# Designing a minibinder against archaeal translation initiation factor 6

A phenylalanine sits on a strand of this target, within reach of two of the binder's helices and its only strand. The target is archaeal translation initiation factor 6, possibly just one domain of it, and the binder is a 93-residue miniprotein. All structures and outcomes here come from computation, and none has been measured.

Target sequence: MANDSAALVHPGLSSRACETVSETLGVNVQKGTIGGLKTVGMAGVATNKGLLVHPRVSEEEIALLEELFELPVDVGTVNLGSPLVGSGVLANSHGYFAGRDTTGPELGRIEDALGFLV

Starting binder: SDFLDQVILNLINYLADSKDKDDEKKKEKTFNDFLKLLAASAFPPKKSKIDEKKMKKLLKIVLSDKEADKFLDLFKKDAEDIIKSDKFEYIPH

Folding the sequences together gives this model.
């Protein structure tokens, strides 16, 4: 899970792997989980404006994300209630892809959290 | 950042978690799932061209040199065919 400044990665990655990600993408890297899930790229999505993550994100996980990304953290779903938002959304500063089964309310949440409503 | 960077990080995170890392059928399924996201990331298509050196460097975190080359070849082939995928919709901003 990454934007232009930071990445959260699987806690099982080696320190060398984290260094490779940091150097290759030019971002600050930390290990962690979202909703207790180690597959953080499926559990959340980030832009340079905000994060949208699994609804079961813990307070400790939110604090790490806010420190690492320096952005607000919101929760949501995709594809008719799936909590794996990162598996159904791919986003950058120019727009986003969403899973075809994603509802209007879910899209509104995605756009609000990731900064597409301004 | 680049959609490709996000897709590759998702693949690396998924393969790092898999207890069945040596299960070729599961690696192939994971690859196919990320191909759908990669096809979605081809928009705007010309600026989403694959930096193969960067991609291979990241893939080698979890894959052998041979496996990374195989995945790169599949990405190039299937991304061109998957642009017509209707599983995802692009919403420009």
């Amino acid at each position: 899970m990454a934007n232009d400044s930071a990445a959260l990665v699987h806690p099982g990655l080696s320190s060398r792997a984290c260094e490779t990600v940091s150097e290759t993408l030019g971002v600050n890297v930390q290990k962690g989980t979202i909703g207790g899930l180690k597959t953080v790229g499926m559990a959340g999505v980030a832009t340079n404006k905000g994060l949208l993550v699994h609804p079961r994100v813990s307070e400790e996980e939110i604090a790490l994300l806010e420190e690492l990304f320096e952005l607000p953290v919101d929760v949501g779903t995709v594809n008719l209630g799936s909590p794996l938002v990162g598996s159904g959304v791919l986003a950058n500063s120019h727009g986003y892809f969403a899973g075809r089964d994603t509802t209007g309310p879910e899209l509104g949440r995605i756009e609000d959290a990731l900064g597409f409503l301004v | 950042s680049d959609f490709l960077d996000q897709v590759i990080l998702n693949l690396i995170n998924y393969l790092a978690d898999s207890k069945d890392k040596d299960d070729e059928k599961k690696k192939e399924k994971t690859f196919n799932d990320f191909l759908k996201l990669l096809a979605a990331s081809a928009f705007p298509p010309k600026k989403s061209k694959i930096d193969e050196k960067k991609m291979k460097k990241l893939l080698k975190i979890v894959l052998s040199d041979k496996e990374a080359d195989k995945f790169l070849d599949l990405f190039k082939k299937d991304a061109e065919d998957i642009i017509k995928s209707d599983k995802f919709e692009y919403i420009p901003h």

That phenylalanine is the target's Phe97. In the starting model, binder helix 1 runs past the target's Leu90 and His10, helix 2 approaches Phe97, and helix 3 lies against the target helix carrying Thr20 and Thr24. The binder's strand pairs with the target's backbone around Tyr96 and Ala98.

Substitutions always refer to the binder. Each design is built on, and compared with, the best one so far, which I call the working design.

## 1. Phe3→Met/Asp17→Trp/Phe43→Lys

The binder is modified through Phe3→Met/Asp17→Trp/Phe43→Lys, and its predicted affinity falls. The variant cannot be placed reliably on the target, so there are no new contacts to read.

Originally, Phe3 in helix 1 rests on the target's Leu90, Ala91, Asn92 and Phe97. Asp17, farther along, hydrogen-bonds to the target's His10, and loop residue Phe43 grazes Phe97. Losing either ring or the hydrogen bond could be responsible. The starting binder remains the working design.

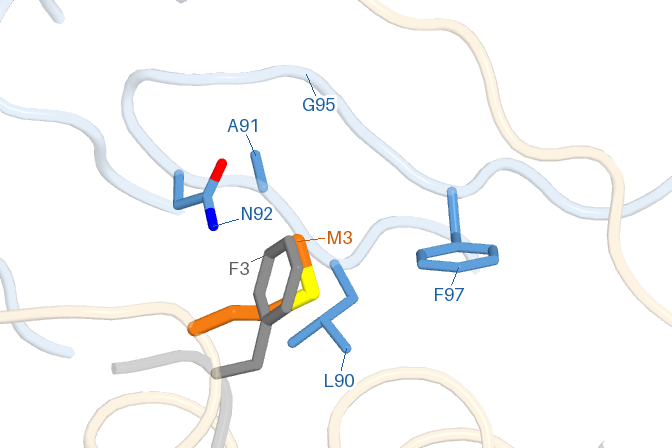
Phe3→Met near the target's Leu90, Ala91, Asn92 and Phe97, with the old side chain in gray, the new one in orange and target residues in blue. In every panel, a dashed line is a polar contact in that particular model; a bond that most other predictions lack is treated as absent in the text.

## 2. Phe88→Tyr/Pro92→Glu

With Phe88→Tyr/Pro92→Glu, the binder is predicted to bind about as tightly as the working design. Both positions lie on its strand. Phe88 covers the target's Gly88, Phe97, Ala98 and Gly99, while tyrosine retains Phe97 and Gly99. Position 92 only skims the target's His94 and Gly95 either way. Keeping a ring at 88 probably preserves enough packing. Neither substitution is adopted.

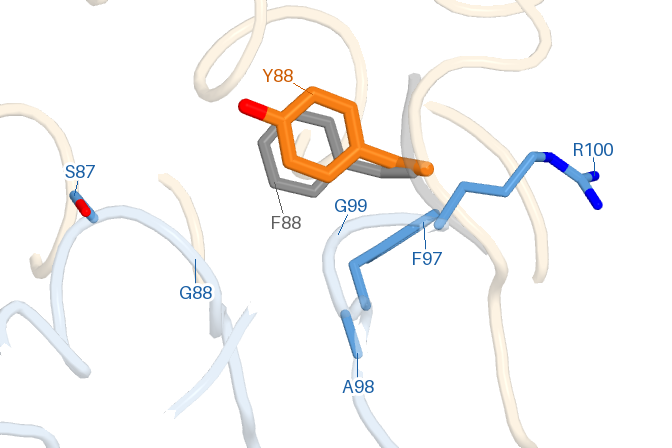
Phe88→Tyr beside the target's Gly88, Phe97, Ala98 and Gly99.

## 3. Tyr14→Glu/Ala16→Gln/Lys87→Asn

Under Tyr14→Glu/Ala16→Gln/Lys87→Asn, predicted affinity goes up. In helix 1, Glu14 settles against the target's Thr39 and Met42, which tyrosine only brushed. Ala16 reached just the target's His10, whereas the longer glutamine also reaches Gly12 and Leu13.

Loop position 87 keeps its backbone hydrogen bond to the target's Arg100, though removing a positive charge near that arginine may help. The credit cannot be divided, and all three enter the working design.

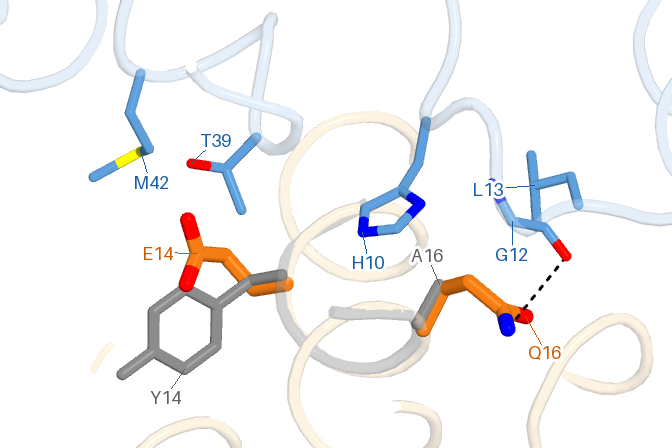
Ala16→Gln and Tyr14→Glu with the target's His10, Gly12, Leu13, Thr39 and Met42.

## 4. Ala40→Leu/Glu89→Ile

Once Ala40→Leu/Glu89→Ile is made, the binder is expected to grip more tightly. In helix 2, leucine turns a marginal contact with the target's Phe97 into proper packing. On the strand, Ile89 retains the backbone bond to the target's Ala98 and adds contact with Arg100. Isoleucine favors strands, and arginine offers a long hydrocarbon stem to lean on.

Elsewhere, the binder's Tyr90 gains a hydrogen bond to the target's His94 backbone and its Ile91 reaches Leu107, while its Gln6 slips off Leu90. Either substitution may drive the gain, and both are kept.

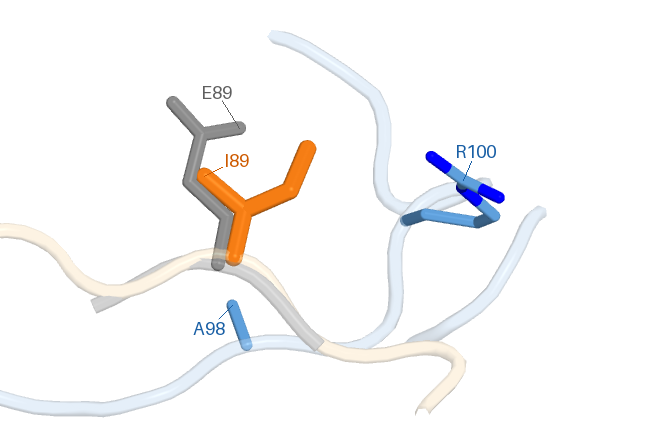
Glu89→Ile next to the target's Ala98 and Arg100.

## 5. Asp2→Asn/Gln6→Tyr/Pro44→Leu

The Asp2→Asn/Gln6→Tyr/Pro44→Leu variant has a lower predicted affinity than the working design. Gln6 in helix 1 hydrogen-bonds to the backbone of the target's Ala91. Tyrosine gives that up and lies against the target's Ala2 and Asn3.

In the loops, Asn2 makes a faint new contact with the target's Asp4, and Leu44 only skims Leu90 and Phe97, where proline sat against Phe97. The lost hydrogen bond is a suspect, but this design cannot isolate it. All three are dropped.

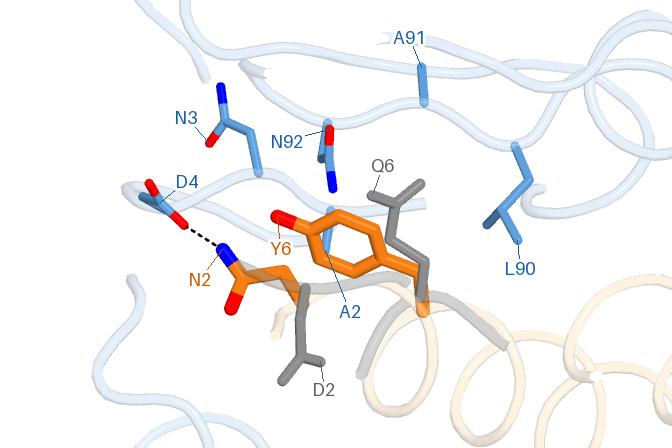
Gln6→Tyr and Asp2→Asn near the target's Ala2, Asn3, Asp4 and Ala91.

## 6. Gln6→Tyr

Gln6→Tyr is the only modification, and predicted affinity falls sharply. Tyrosine again lies on the target's Ala2 and Asn3, now with a hydrogen bond to Asp4. The Ala91 bond is gone, as is the one from the binder's Tyr90 to the target's His94.

Contacts with a chain end, which is often mobile, are probably poor compensation for a bond to strand backbone. The contacts don't explain why design 5 suffers less. Gln6 stays.

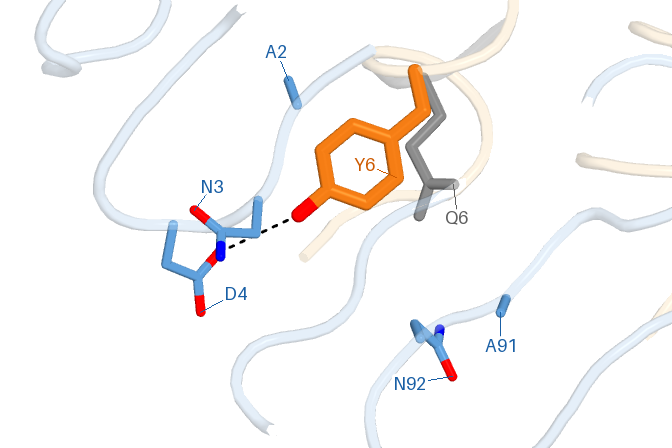
Gln6→Tyr among the target's Ala2, Asn3, Asp4, Ala91 and Asn92.

## 7. Leu9→Ile/Asp17→Tyr

With Leu9→Ile/Asp17→Tyr in helix 1, modelled binding is much looser. Leu9 rests on the target's Val21, and isoleucine adds Ala2 and Leu25. Tyr17 keeps the target's Thr39 but loses both the packing and the hydrogen bond that aspartate makes with His10. The binder's Ile61 also leaves the target's Ala17.

As in design 1, a bulky ring at 17 accompanies a loss, suggesting that His10 prefers a small polar partner. Isoleucine is also less comfortable in a helix than leucine, so it may contribute. Neither is kept.

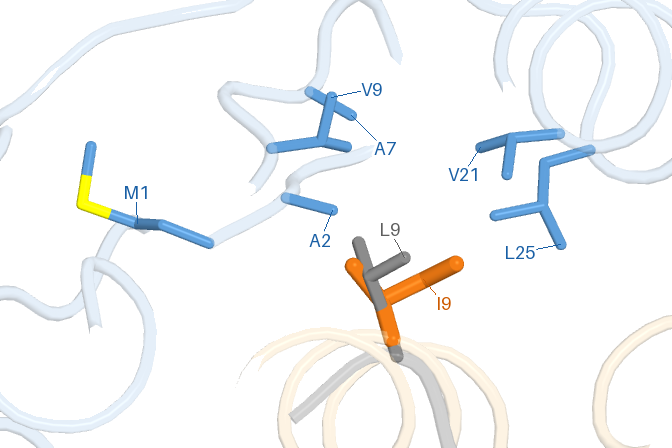
Leu9→Ile with the target's Ala2, Val21 and Leu25.

## 8. Val7→Ile

Under Val7→Ile, predicted affinity holds steady. Both side chains reach from helix 1 to the target's Leu90. The extra carbon seems to fit without finding a new partner, and the working design keeps valine.

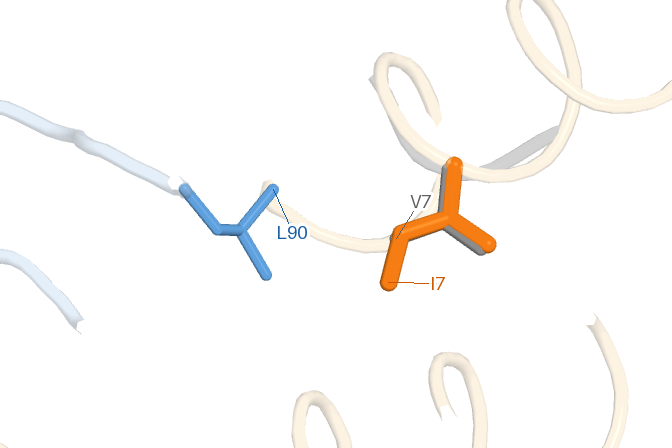
Val7→Ile against the target's Leu90.

## 9. Gln6→Tyr/Leu37→Lys

Once Gln6→Tyr/Leu37→Lys is made, the expected grip is far weaker. Tyr6 repeats its behavior from design 6, trading the target's Ala91 for Ala2, Asn3 and Asp4, and the binder's Tyr90 again loses its His94 bond.

In helix 2, Leu37 lightly touches the target's Leu90, and lysine grazes Gly86, Ser87 and Leu90. Tyr6 alone causes a large predicted loss, so this says little about lysine. Both are discarded.

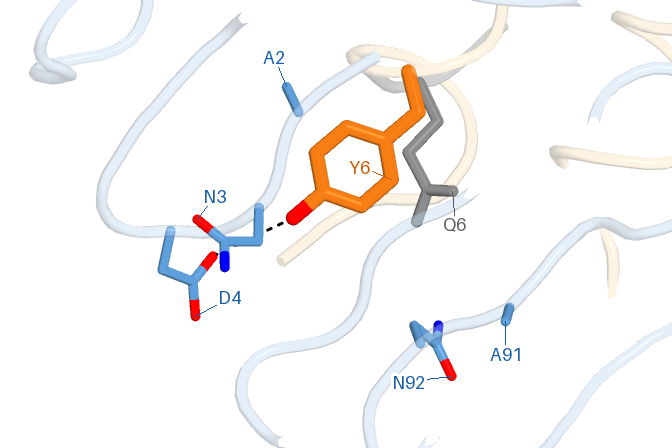
Gln6→Tyr near the target's Ala2, Asn3, Asp4 and Ala91.

## 10. Pro44→Leu

The Pro44→Leu variant's predicted affinity is about the same as the working design's. Here, either loop residue sits against the target's Phe97, so one nonpolar contact apparently substitutes for another. That makes Leu44 an unlikely cause of the loss in design 5. Proline stays.

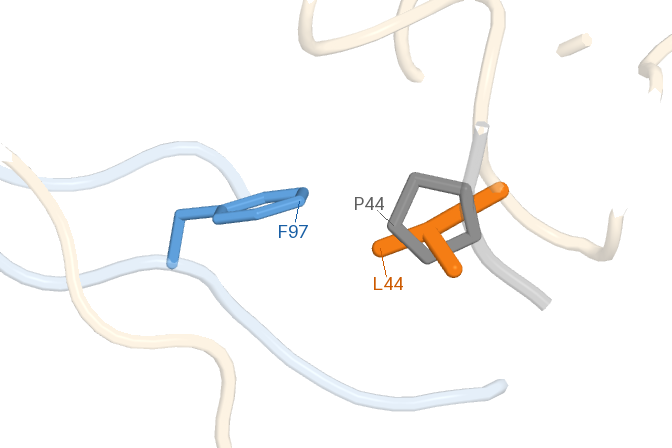
Pro44→Leu beside the target's Phe97.

## 11. Ser41→Ala

The binder is modified through Ser41→Ala, and its predicted affinity rises. Serine in helix 2 has no consistent target contact, and alanine just reaches the target's Leu90.

So light a touch hardly explains the gain. Alanine favors helices more than serine does and brings no hydroxyl to a greasy neighborhood, so the benefit may be partly structural. Ala41 joins the working design.

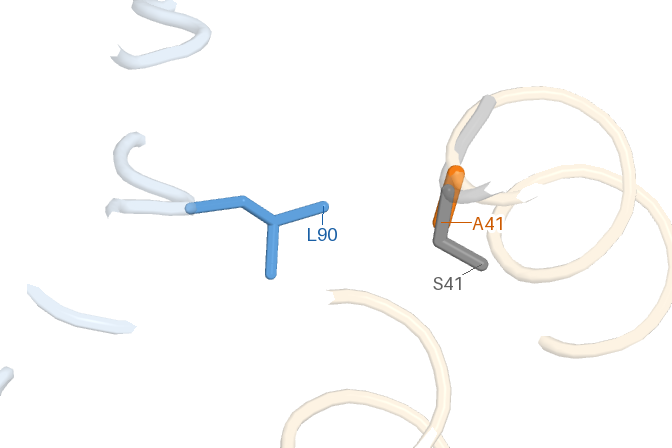
Ser41→Ala near the target's Leu90.

## 12. Phe88→Glu

With Phe88→Glu, the binder is predicted to bind more loosely. The ring's contacts with the target's Gly88, Phe97, Ala98 and Gly99 vanish, and glutamate finds no lasting partner. The binder's Asn87 and Ile89 also lose their backbone bonds to Arg100 and Ala98, and its Tyr90 leaves Gly95.

Glycines leave a flat surface that a ring can cover. Since tyrosine is tolerated in design 2, I infer that an aromatic here holds this end of the strand down. Phe88 stays.

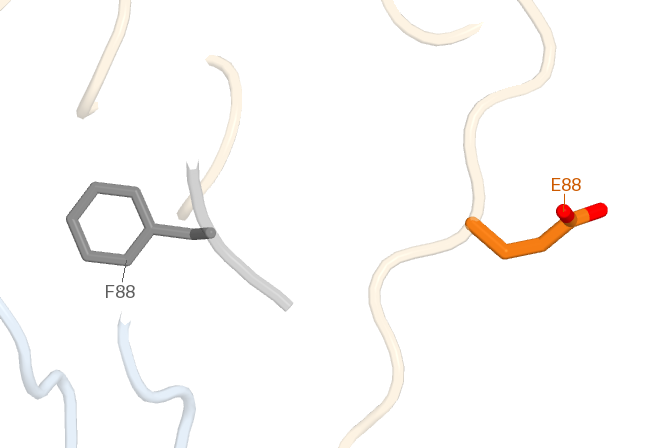
Phe88→Glu with the old binder laid onto the new pose, where no target residue is close enough to draw.

## 13. Gln16→Met/Asp86→Glu

Under Gln16→Met/Asp86→Glu, predicted affinity drops steeply. Met16 in helix 1 touches the same target residues as glutamine: His10, Gly12 and Leu13. Loop residue 86 forms a salt bridge to the target's Arg100 before and after.

The only contact lost is between the binder's Ile12 and the target's Leu13, which doesn't readily explain such a large change. Neither substitution is carried forward.

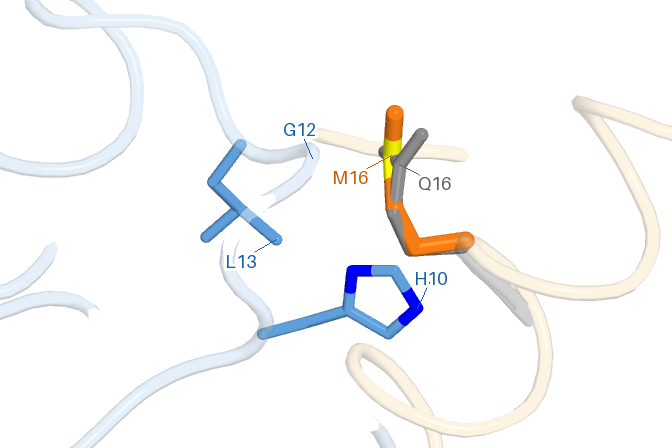
Gln16→Met with the target's His10, Gly12 and Leu13.

## 14. Phe34→Gln/Lys57→Val

Once Phe34→Gln/Lys57→Val is made, the modelled grip loosens. Lys57 in helix 3 lies on the target's Thr20 and forms a salt bridge with Glu23. Valine is short and uncharged, and only brushes Thr20 and Thr24.

In helix 2, Gln34 loses phenylalanine's faint contact with the target's Met42, and removing the ring might also disturb the binder's own packing. The binder's Ile89 picks up contact with the target's Arg100, but the pair is still dropped.

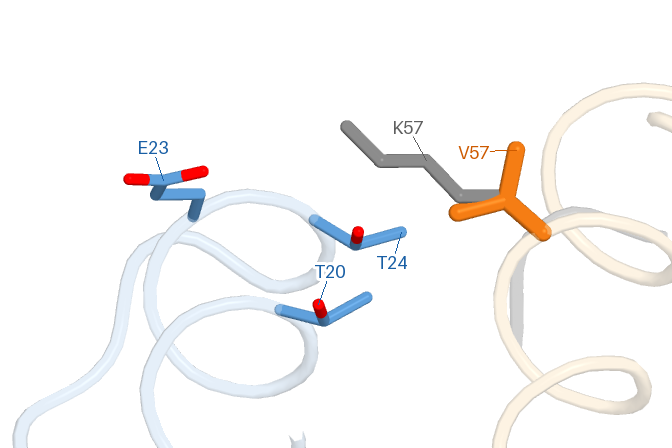
Lys57→Val facing the target's Thr20, Glu23 and Thr24.

## 15. Val7→Ile/Asp20→Glu/Tyr90→Leu

The Val7→Ile/Asp20→Glu/Tyr90→Leu variant has a lower predicted affinity. Ile7 stays on the target's Leu90. In helix 1, Asp20 only skims the target's His10 and Gly12, while the longer glutamate forms a salt bridge with Lys38. The binder's Gln16 also gains a hydrogen bond to the Gly12 backbone.

On the strand, Tyr90 spans the target's Gly95, Tyr96 and Phe97 and hydrogen-bonds to the His94 backbone. Leucine retains only Phe97. With Ile7 neutral by itself, Leu90 in the binder is the likeliest cause. None of the three is kept here.

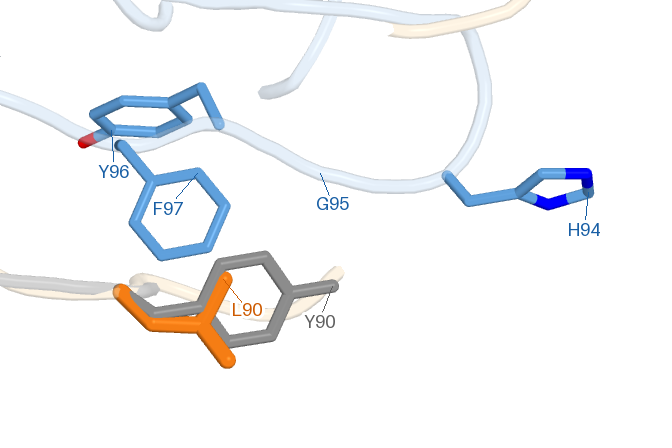
Tyr90→Leu along the target's His94, Gly95, Tyr96 and Phe97.

## 16. Asp20→Glu/Lys46→Pro

The binder is modified through Asp20→Glu/Lys46→Pro, and its predicted affinity rises. Glu20 again reaches the target's Lys38, and Gln16 again bonds to the Gly12 backbone. Pro46 rests on the target's His94, where lysine had no stable contact, and may stiffen its loop. The binder's Ser1 and Ile91 lose their packing against Asn3 and Leu107, respectively.

Neither substitution is tested alone, so they share the credit and both are kept. The result also strengthens the case against Tyr90→Leu in design 15.

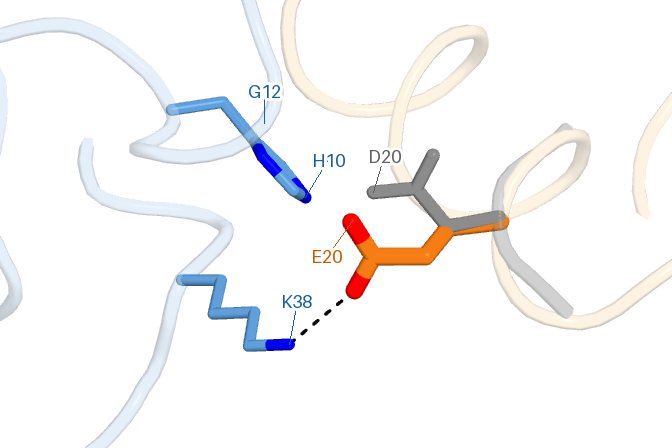
Asp20→Glu with the target's His10, Gly12 and Lys38.

## What this target wants from a binder

The best design overall is design 16, carrying Tyr14→Glu/Ala16→Gln/Asp20→Glu/Ala40→Leu/Ser41→Ala/Lys46→Pro/Lys87→Asn/Glu89→Ile. Its interface is modelled confidently, and its predicted binding is far better than the starting binder's.

Final binder: SDFLDQVILNLINELQDSKEKDDEKKKEKTFNDFLKLLALAAFPPPKSKIDEKKMKKLLKIVLSDKEADKFLDLFKKDAEDIIKSDNFIYIPH

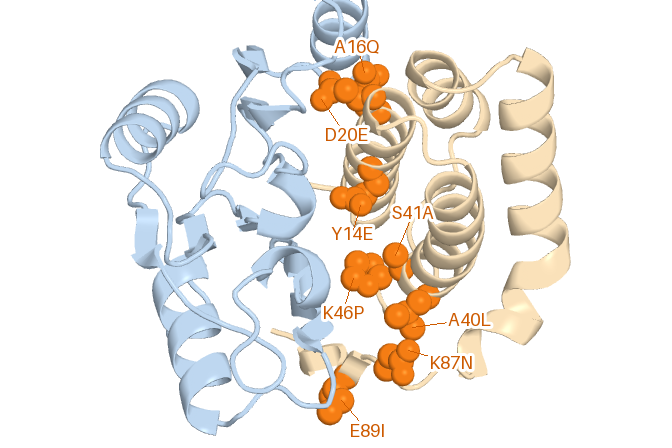
The final complex, with the target in pale blue, the binder in pale orange and side chains that differ from the start as orange spheres.

The predictions favor nonpolar cover around the target's Phe97 and Leu90, supplied by the binder's Phe3, Val7, Leu37, Leu40 and Pro44, with alanine at 41. Isoleucine at 7 or leucine at 44 does about as well. The binder's strand should keep its backbone pairing, with aromatic rings at 88 and probably 90.

Along helix 1, they favor polar side chains of the right reach: Gln6 for the target's Ala91 backbone, Asp17 for His10, Gln16 for Gly12 and Glu20 for Lys38. On helix 3, they lean toward keeping Lys57 against the target's Thr20. Of these, only position 6 is tested alone.

The clearest things to avoid are tyrosine at 6 and glutamate at 88. Bulky rings at 17, leucine at 90, valine at 57 and the Met16/Glu86 pair are also suspect, though the evidence comes from combined substitutions. Extra contacts do not reliably improve the prediction, especially when they displace an existing hydrogen bond.